Variants of a nanobody against an Enterococcaceae antirepressor

The target is an antirepressor from Enterococcaceae: MPDSNVGREKVLQYLKENNIQKIDLAVLYGIPKQDISNYLEGKLVDTPKAKQLLVKIIADFKIR

The starting nanobody, numbered sequentially along its chain: EVQLLESGGGEVQPGGSLRLSCAASGFNFITLLSSWYRQAPGKQREWVSTITSDGKIYYAESVKGRFTISRDNAKNTLYLQMSSLRAEDTAVYYCAKFYILGEPGGPIQMSWGQGTLVTVKP

A model of the two together, with the target as the first chain:
Amino acid sequence: MPDSNVGREKVLQYLKENNIQKIDLAVLYGIPKQDISNYLEGKLVDTPKAKQLLVKIIADFKIR
Amino acid sequence: EVQLLESGGGEVQPGGSLRLSCAASGFNFITLLSSWYRQAPGKQREWVSTITSDGKIYYAESVKGRFTISRDNAKNTLYLQMSSLRAEDTAVYYCAKFYILGEPGGPIQMSWGQGTLVTVKP
């Protein structure tokens, strides 16, 4: 998916601009703290679950 | 939209206690989670504690055992009971809320309070 990196960068920028810590996202989505960092910025970024998480965050927060 | 107002900050000696409050106001909102953050001068804002709408509670390791998060849903108020305070706890404390306006399925929104200053004197 050529646009998954664009979506991930938009999510990361949104979190930074709003001072949202990954721990609150982990709590919100029921994900262990170590896993959310791996899905967003680590070794799991290319997995289907990471891509589904990005889609869900974008939809839930209406990120553009 | 939800507005948040912190209170209860002040000066305290080491080992002392303070109770912070964060009153939420707004029409027709559904809270998902509420959190406390803090920002010391010259440092990045730091997560302190979170309570979810279903009552699950989480703390940063640096405050675990000394701080207690709680809430009063009838008053739409979040609390942070701080004890055994140390100089490194000096910061502006902010509350934050993730919520949905109106019907379930609407966009998740986030609000921040303006902050309340806690100073622990040496």
């Amino acid at each position: 998916m050529p646009d998954s990196n664009v979506g991930r960068e938009k999510v990361l920028q949104y979190l930074k601009e709003n001072n949202i810590q990954k721990i609150d996202l982990a709590v919100l989505y029921g994900i262990p703290k170590q896993d959310i960092s791996n899905y967003l910025e680590g070794k799991l970024v290319d997995t289907p679950k990471a891509k589904q998480l990005l889609v869900k965050i974008i939809a839930d927060f209406k990120i553009r | 939209e939800v507005q948040l107002l912190e209170s209860g900050g002040g000066e305290v000696q080491p080992g002392g206690s303070l109770r912070l409050s964060c009153a939420a106001s707004g029409f027709n909102f559904i809270t998902l989670l509420s959190s406390w953050y803090r920002q010391a001068p010259g440092k990045q804002r730091e997560w302190v504690s979170t309570i979810t709408s279903d009552g699950k509670i989480y703390y940063a390791e640096s405050v675990k055992g000394r701080f207690t998060i709680s809430r009063d849903n009838a008053k739409n108020t979040l609390y942070l009971q701080m004890s055994s305070l140390r100089a490194e706890d000096t910061a502006v404390y902010y509350c934050a809320k993730f919520y949905i306006l109106g019907e379930p399925g609407g966009p998740i929104q986030m609000s921040w309070g303006q902050g309340t200053l806690v100073t622990v004197k040496p």

All structures and binding effects here are computed predictions, not experimental measurements.

In the binder's CDR1, Leu33 rests against the target's Val27 and Leu28. What is the verdict on arginine in place of Leu33?

Prediction: Unfavourable, with weaker binding expected. The candidate has no reliable pose, plausibly because a charged side chain suits this nonpolar stretch of helix poorly.

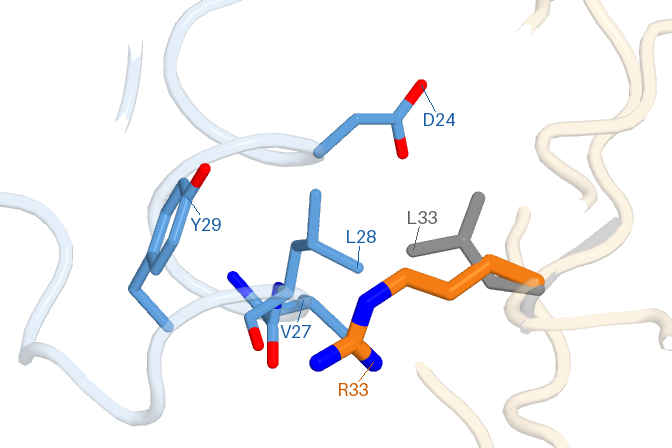
Arginine (orange) in place of Leu33 (gray), overlaid on the earlier pose, with target Asp24, Val27, Leu28 and Tyr29 in blue. Here and below, any dashes link polar atoms that lie close in one sampled model; the description keeps to bonds found in a majority of the models.

Phe98 in CDR3 touches target Ile20, Asp24 and Phe61. Does asparagine in its place improve binding?

Prediction: No; modelled binding is about the same, and the starting design remains the incumbent. Asn98 touches only Asp24, suggesting that the ring's other contacts are dispensable.

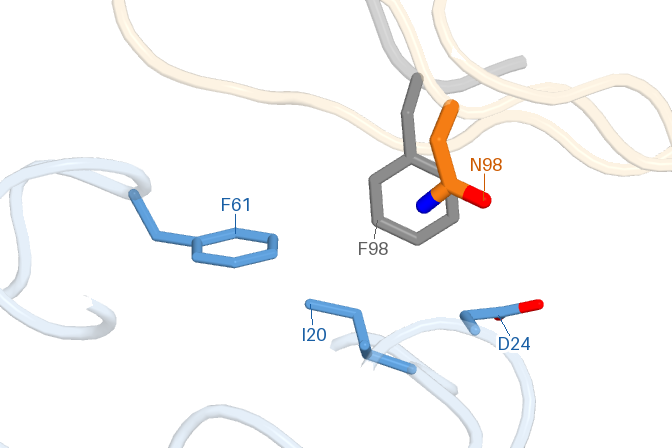
Asparagine in place of Phe98, with target Ile20, Asp24 and Phe61.

Binder Ser35 hydrogen-bonds to target Asp24, while binder Ile108 lies against target Asp60 and Phe61 and shares a backbone hydrogen bond with Asp60. Does histidine in place of both Ser35 and Ile108 damage binding?

Prediction: It does; computed binding suffers greatly, and the docking becomes uncertain. Crowding at 35 or lost nonpolar packing at 108 could each contribute.

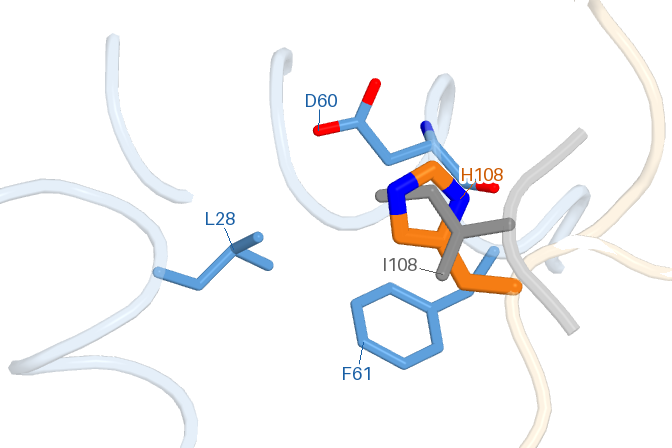
Histidine in place of Ile108, with target Leu28, Asp60 and Phe61.

Binder Leu33 meets target Val27 and Leu28, and Pro107 in CDR3 meets target Lys62. Does tryptophan in place of Leu33, with glutamate in place of Pro107, reduce binding?

Prediction: Yes, it sharply reduces predicted binding. No dependable pose emerges. Tryptophan may be too bulky and the loop may miss proline's rigidity, but the effects cannot be separated.

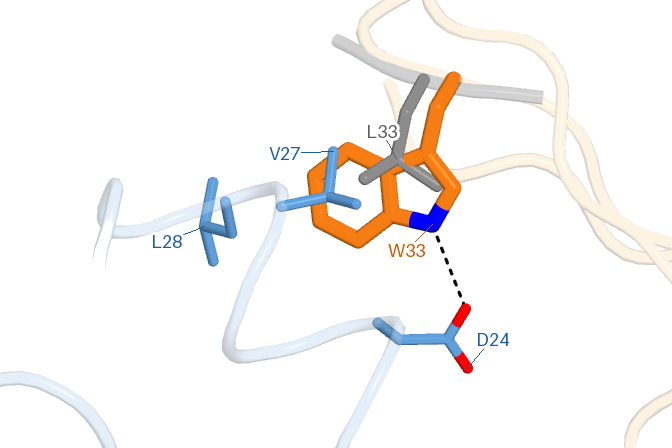
Tryptophan in place of Leu33, with target Asp24, Val27 and Leu28.

In CDR1, Leu32 touches target Leu28, and Ser35 bonds to target Asp24. What is the verdict on arginine in place of Leu32 with glutamate in place of Ser35?

Prediction: Unfavourable, with weaker modelled binding. Arg32 still reaches Leu28, while Glu35 brings a negative charge close to Asp24. Repulsion is a likely cause, though neither replacement is tested alone.

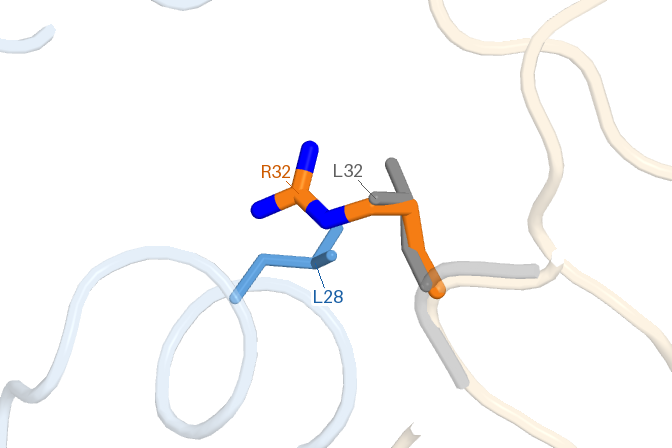
Arginine in place of Leu32, with target Leu28.

Met110 in CDR3 sits against target Ile20. Is proline in place of Met110 an improvement?

Prediction: Yes, predicted binding improves, and this candidate becomes the incumbent. Pro110 touches target Asn18, and binder Phe98 gains contact with target Leu28. Proline may help by restricting the loop's backbone.

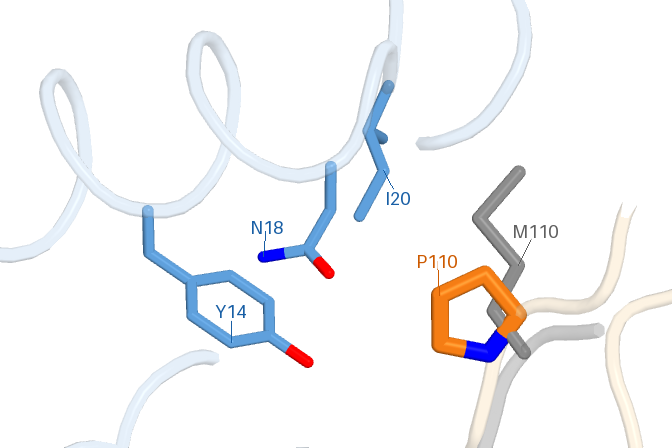
Proline in place of Met110, with target Tyr14, Asn18 and Ile20.

Binder Phe98 now touches target Ile20, Asp24, Leu28 and Phe61, whereas Ile100 in CDR3 has no steady partner. Does leucine in place of Phe98, with arginine in place of Ile100, damage binding?

Prediction: It doesn't; computed binding improves, and both replacements carry forward. Leu98 touches only Phe61, Arg100 forms a salt bridge with target Asp60, and binder Ser35 regains its bond to Asp24. The new charge pair is a plausible source of the gain, but its share is not isolated.

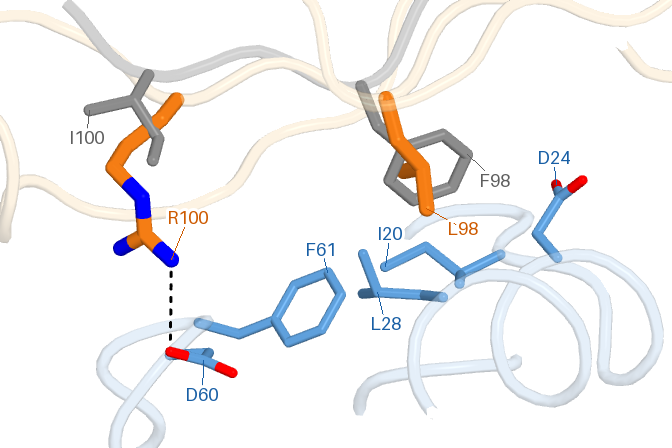
Leucine in place of Phe98 and arginine in place of Ile100, with target Ile20, Asp24, Leu28, Asp60 and Phe61.

Gly102 in CDR3 makes no lasting contact with the target. Does leucine in its place reduce binding?

Prediction: No, expected binding holds, and the incumbent stays. Leu102 also finds no steady partner, which may explain the tolerance. Elsewhere, binder Ile108 gains contact with target Leu28, and binder Ser35 loses its hydrogen bond.

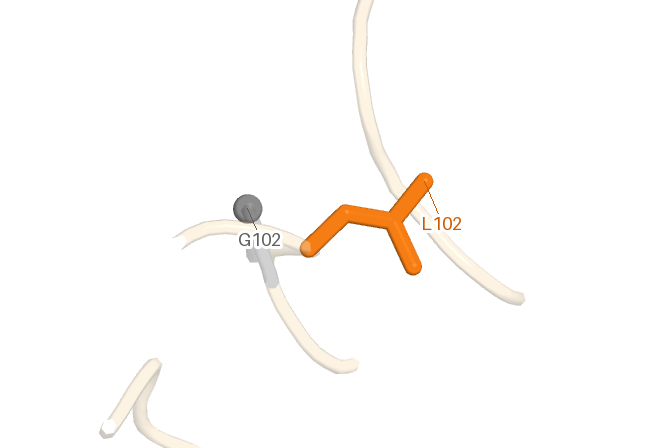
Leucine in place of Gly102, with no target residue near enough to show.

Binder Leu32 leans on target Leu28. What is the verdict on valine in place of Leu32?

Prediction: Neutral. Modelled binding is essentially unchanged, so the incumbent stays. The shorter valine only grazes Leu28, suggesting that this contact matters little. Again, binder Ile108 reaches Leu28 and binder Ser35 loses its bond.

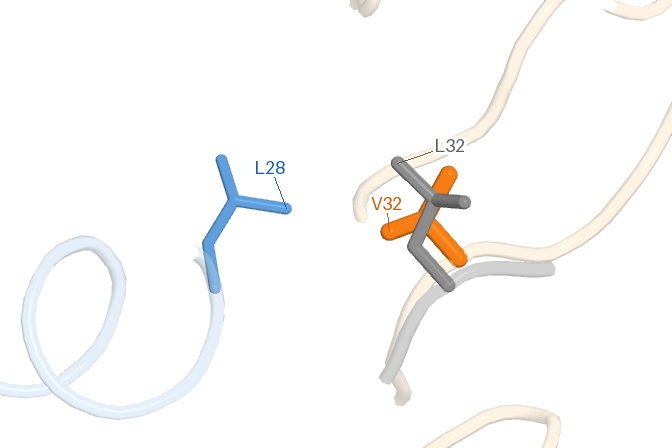
Valine in place of Leu32, with target Leu28.

At the same contact with target Leu28, does phenylalanine in place of binder Leu32 represent an improvement?

Prediction: No; computed binding is neither clearly better nor worse, and leucine is retained. The ring lies against Leu28, while the binder loses Ser35's hydrogen bond and Arg100's salt bridge. Position 32 seems tolerant, and neither polar link appears indispensable.

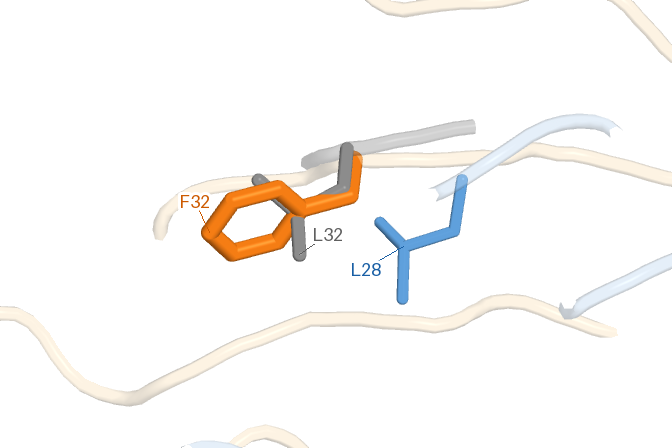
Phenylalanine in place of Leu32, with target Leu28.

The incumbent's Leu33 touches target Asp24, Val27 and Leu28, and its Pro110 now rests on target Ile20. Does aspartate in place of Leu33, with glutamate in place of Pro110, damage binding?

Prediction: It does; predicted binding suffers severely, with no trustworthy pose. Both replacements put acids at largely nonpolar contacts, and Asp33 may also repel target Asp24. Either could be responsible.

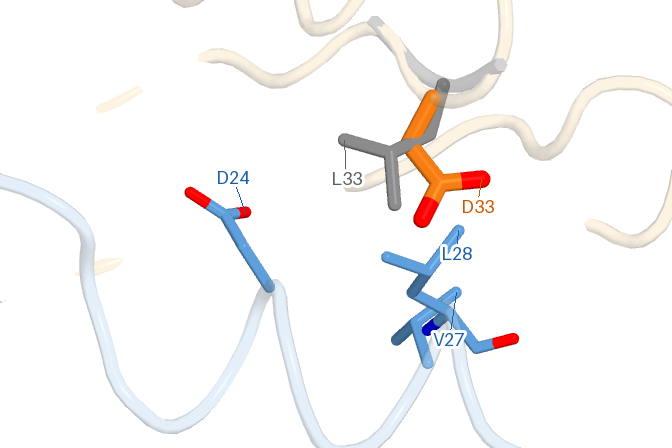
Aspartate in place of Leu33, overlaid on the earlier pose, with target Asp24, Val27 and Leu28.

Binder Ser35 hydrogen-bonds to target Asp24 in the incumbent. Does histidine in place of Ser35, on its own, reduce binding?

Prediction: Yes, it reduces modelled binding. His35 bonds to Asp24 and presses against it, but binder Tyr37 loses its own bond to that residue. Binder Leu32 and Tyr58 also lose contact with target Leu28 and Val27, respectively. The larger side chain probably disturbs the fit along the helix.

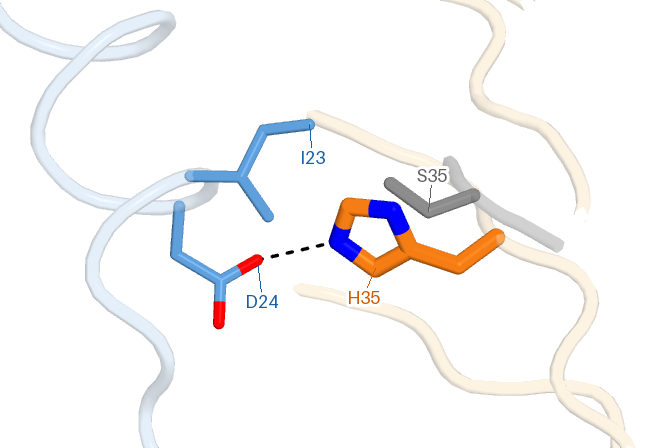
Histidine in place of Ser35, with target Ile23 and Asp24.

Gly106 in CDR3 only brushes target Asp60. What is the verdict on alanine in place of Gly106?

Prediction: Favourable: computed binding improves, making this candidate the incumbent. Ala106 has no steady target contact to explain the gain, but its neighbour Pro107 now reaches target Phe61. Alanine, being less flexible than glycine, may settle the loop.

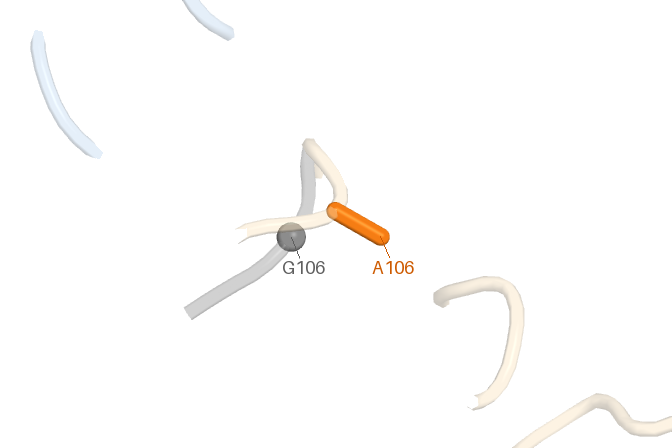
Alanine in place of Gly106, with no target residue near enough to show.

Thr50 in CDR2 lightly touches target Asp24 and Val27, and binder Leu98 meets target Phe61. Does tyrosine in place of Thr50, with glutamate in place of Leu98, improve binding?

Prediction: No, it is a large regression in expected binding, and the binder cannot be placed with confidence. Tyrosine may crowd the helix, while glutamate may be ill suited beside nonpolar Phe61 and acidic Asp24.

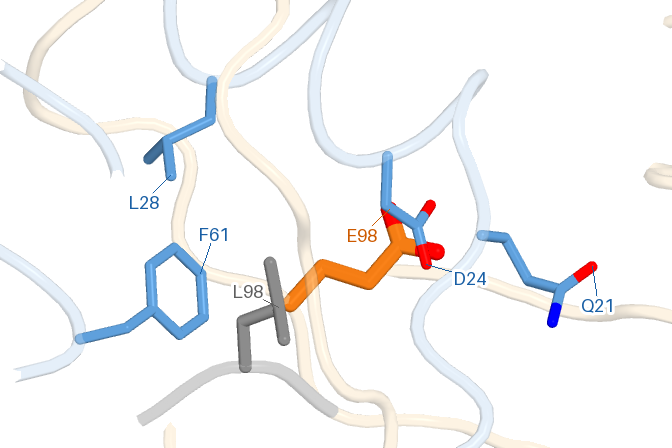
Glutamate in place of Leu98, overlaid on the earlier pose, with target Gln21, Asp24, Leu28 and Phe61.

Binder Pro107 lies against target Phe61 and Lys62. Does threonine in place of Pro107 damage binding?

Prediction: It does; modelled binding suffers. Thr107 keeps both partners, so the contacts do not explain the loss. Proline's constraint on the backbone may be what matters.

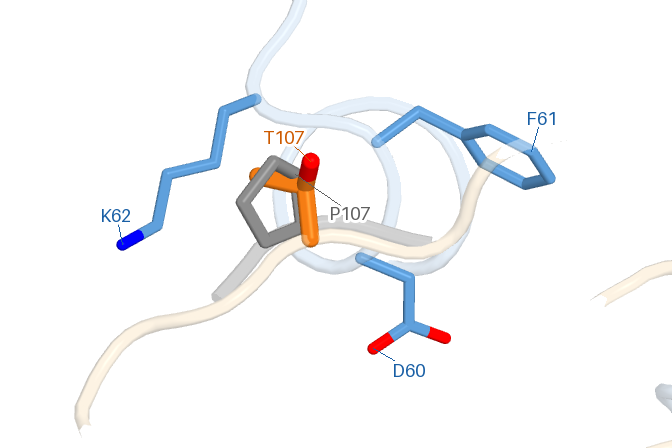
Threonine in place of Pro107, with target Asp60, Phe61 and Lys62.

Binder Leu98 and Pro107 both touch target Phe61, and Pro107 also meets target Lys62. Does phenylalanine in place of Leu98, with glutamate in place of Pro107, reduce binding?

Prediction: Yes, predicted binding falls. Phe98 adds contacts with target Ile20 and Asp24, and Glu107 keeps proline's partners without forming a salt bridge to Lys62. Binder Leu33 and Tyr37 stop packing against Asp24, and binder Ser35 loses its bond to it. Losing proline may again be costly, though phenylalanine could contribute.

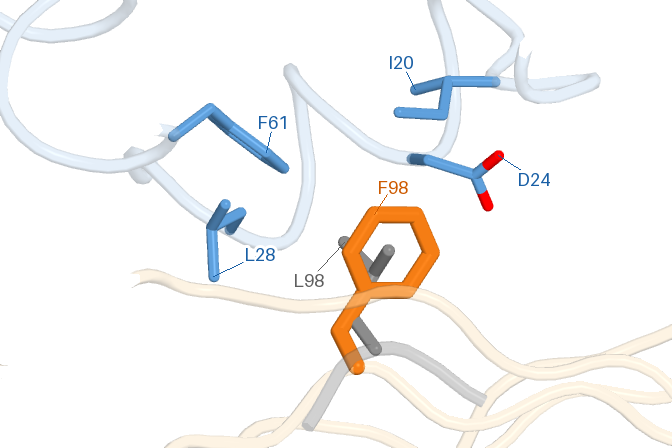
Phenylalanine in place of Leu98, with target Ile20, Asp24, Leu28 and Phe61.

The best design overall carries Leu98, Arg100, Ala106 and Pro110. It is predicted to bind far better than the start, with a confidently modelled interface.

Its sequence: EVQLLESGGGEVQPGGSLRLSCAASGFNFITLLSSWYRQAPGKQREWVSTITSDGKIYYAESVKGRFTISRDNAKNTLYLQMSSLRAEDTAVYYCAKLYRLGEPGAPIQPSWGQGTLVTVKP

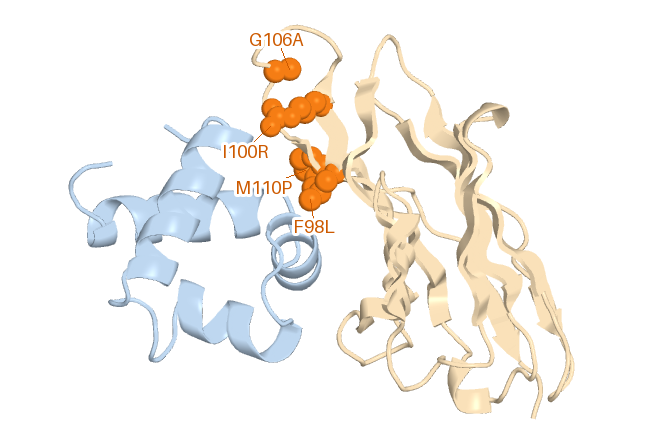
The final complex, with the target pale blue, the binder pale orange and side chains that differ from the start as orange spheres.

Along the target helix bearing Asp24, Val27 and Leu28, the predictions favour leucine at binder position 33 and a small serine at 35, which joins binder Tyr37 in hydrogen-bonding to Asp24. Position 32 accepts leucine, valine or phenylalanine. The binder's aromatic Tyr37, Trp47, Tyr58 and Trp112 also line the interface, though none is varied.

Around target Asp60, Phe61 and Lys62, the predictions favour a CDR3 with nonpolar Leu98 alongside positively charged Arg100, and with Ile108 supplying packing and a backbone hydrogen bond. They also favour Ala106, Pro107 and Pro110, probably for loop stiffness. They disfavour charge at 33, bulk at 35 and loss of proline at 107, and every candidate that adds an acid to the interface, always alongside another replacement, is predicted to bind more weakly.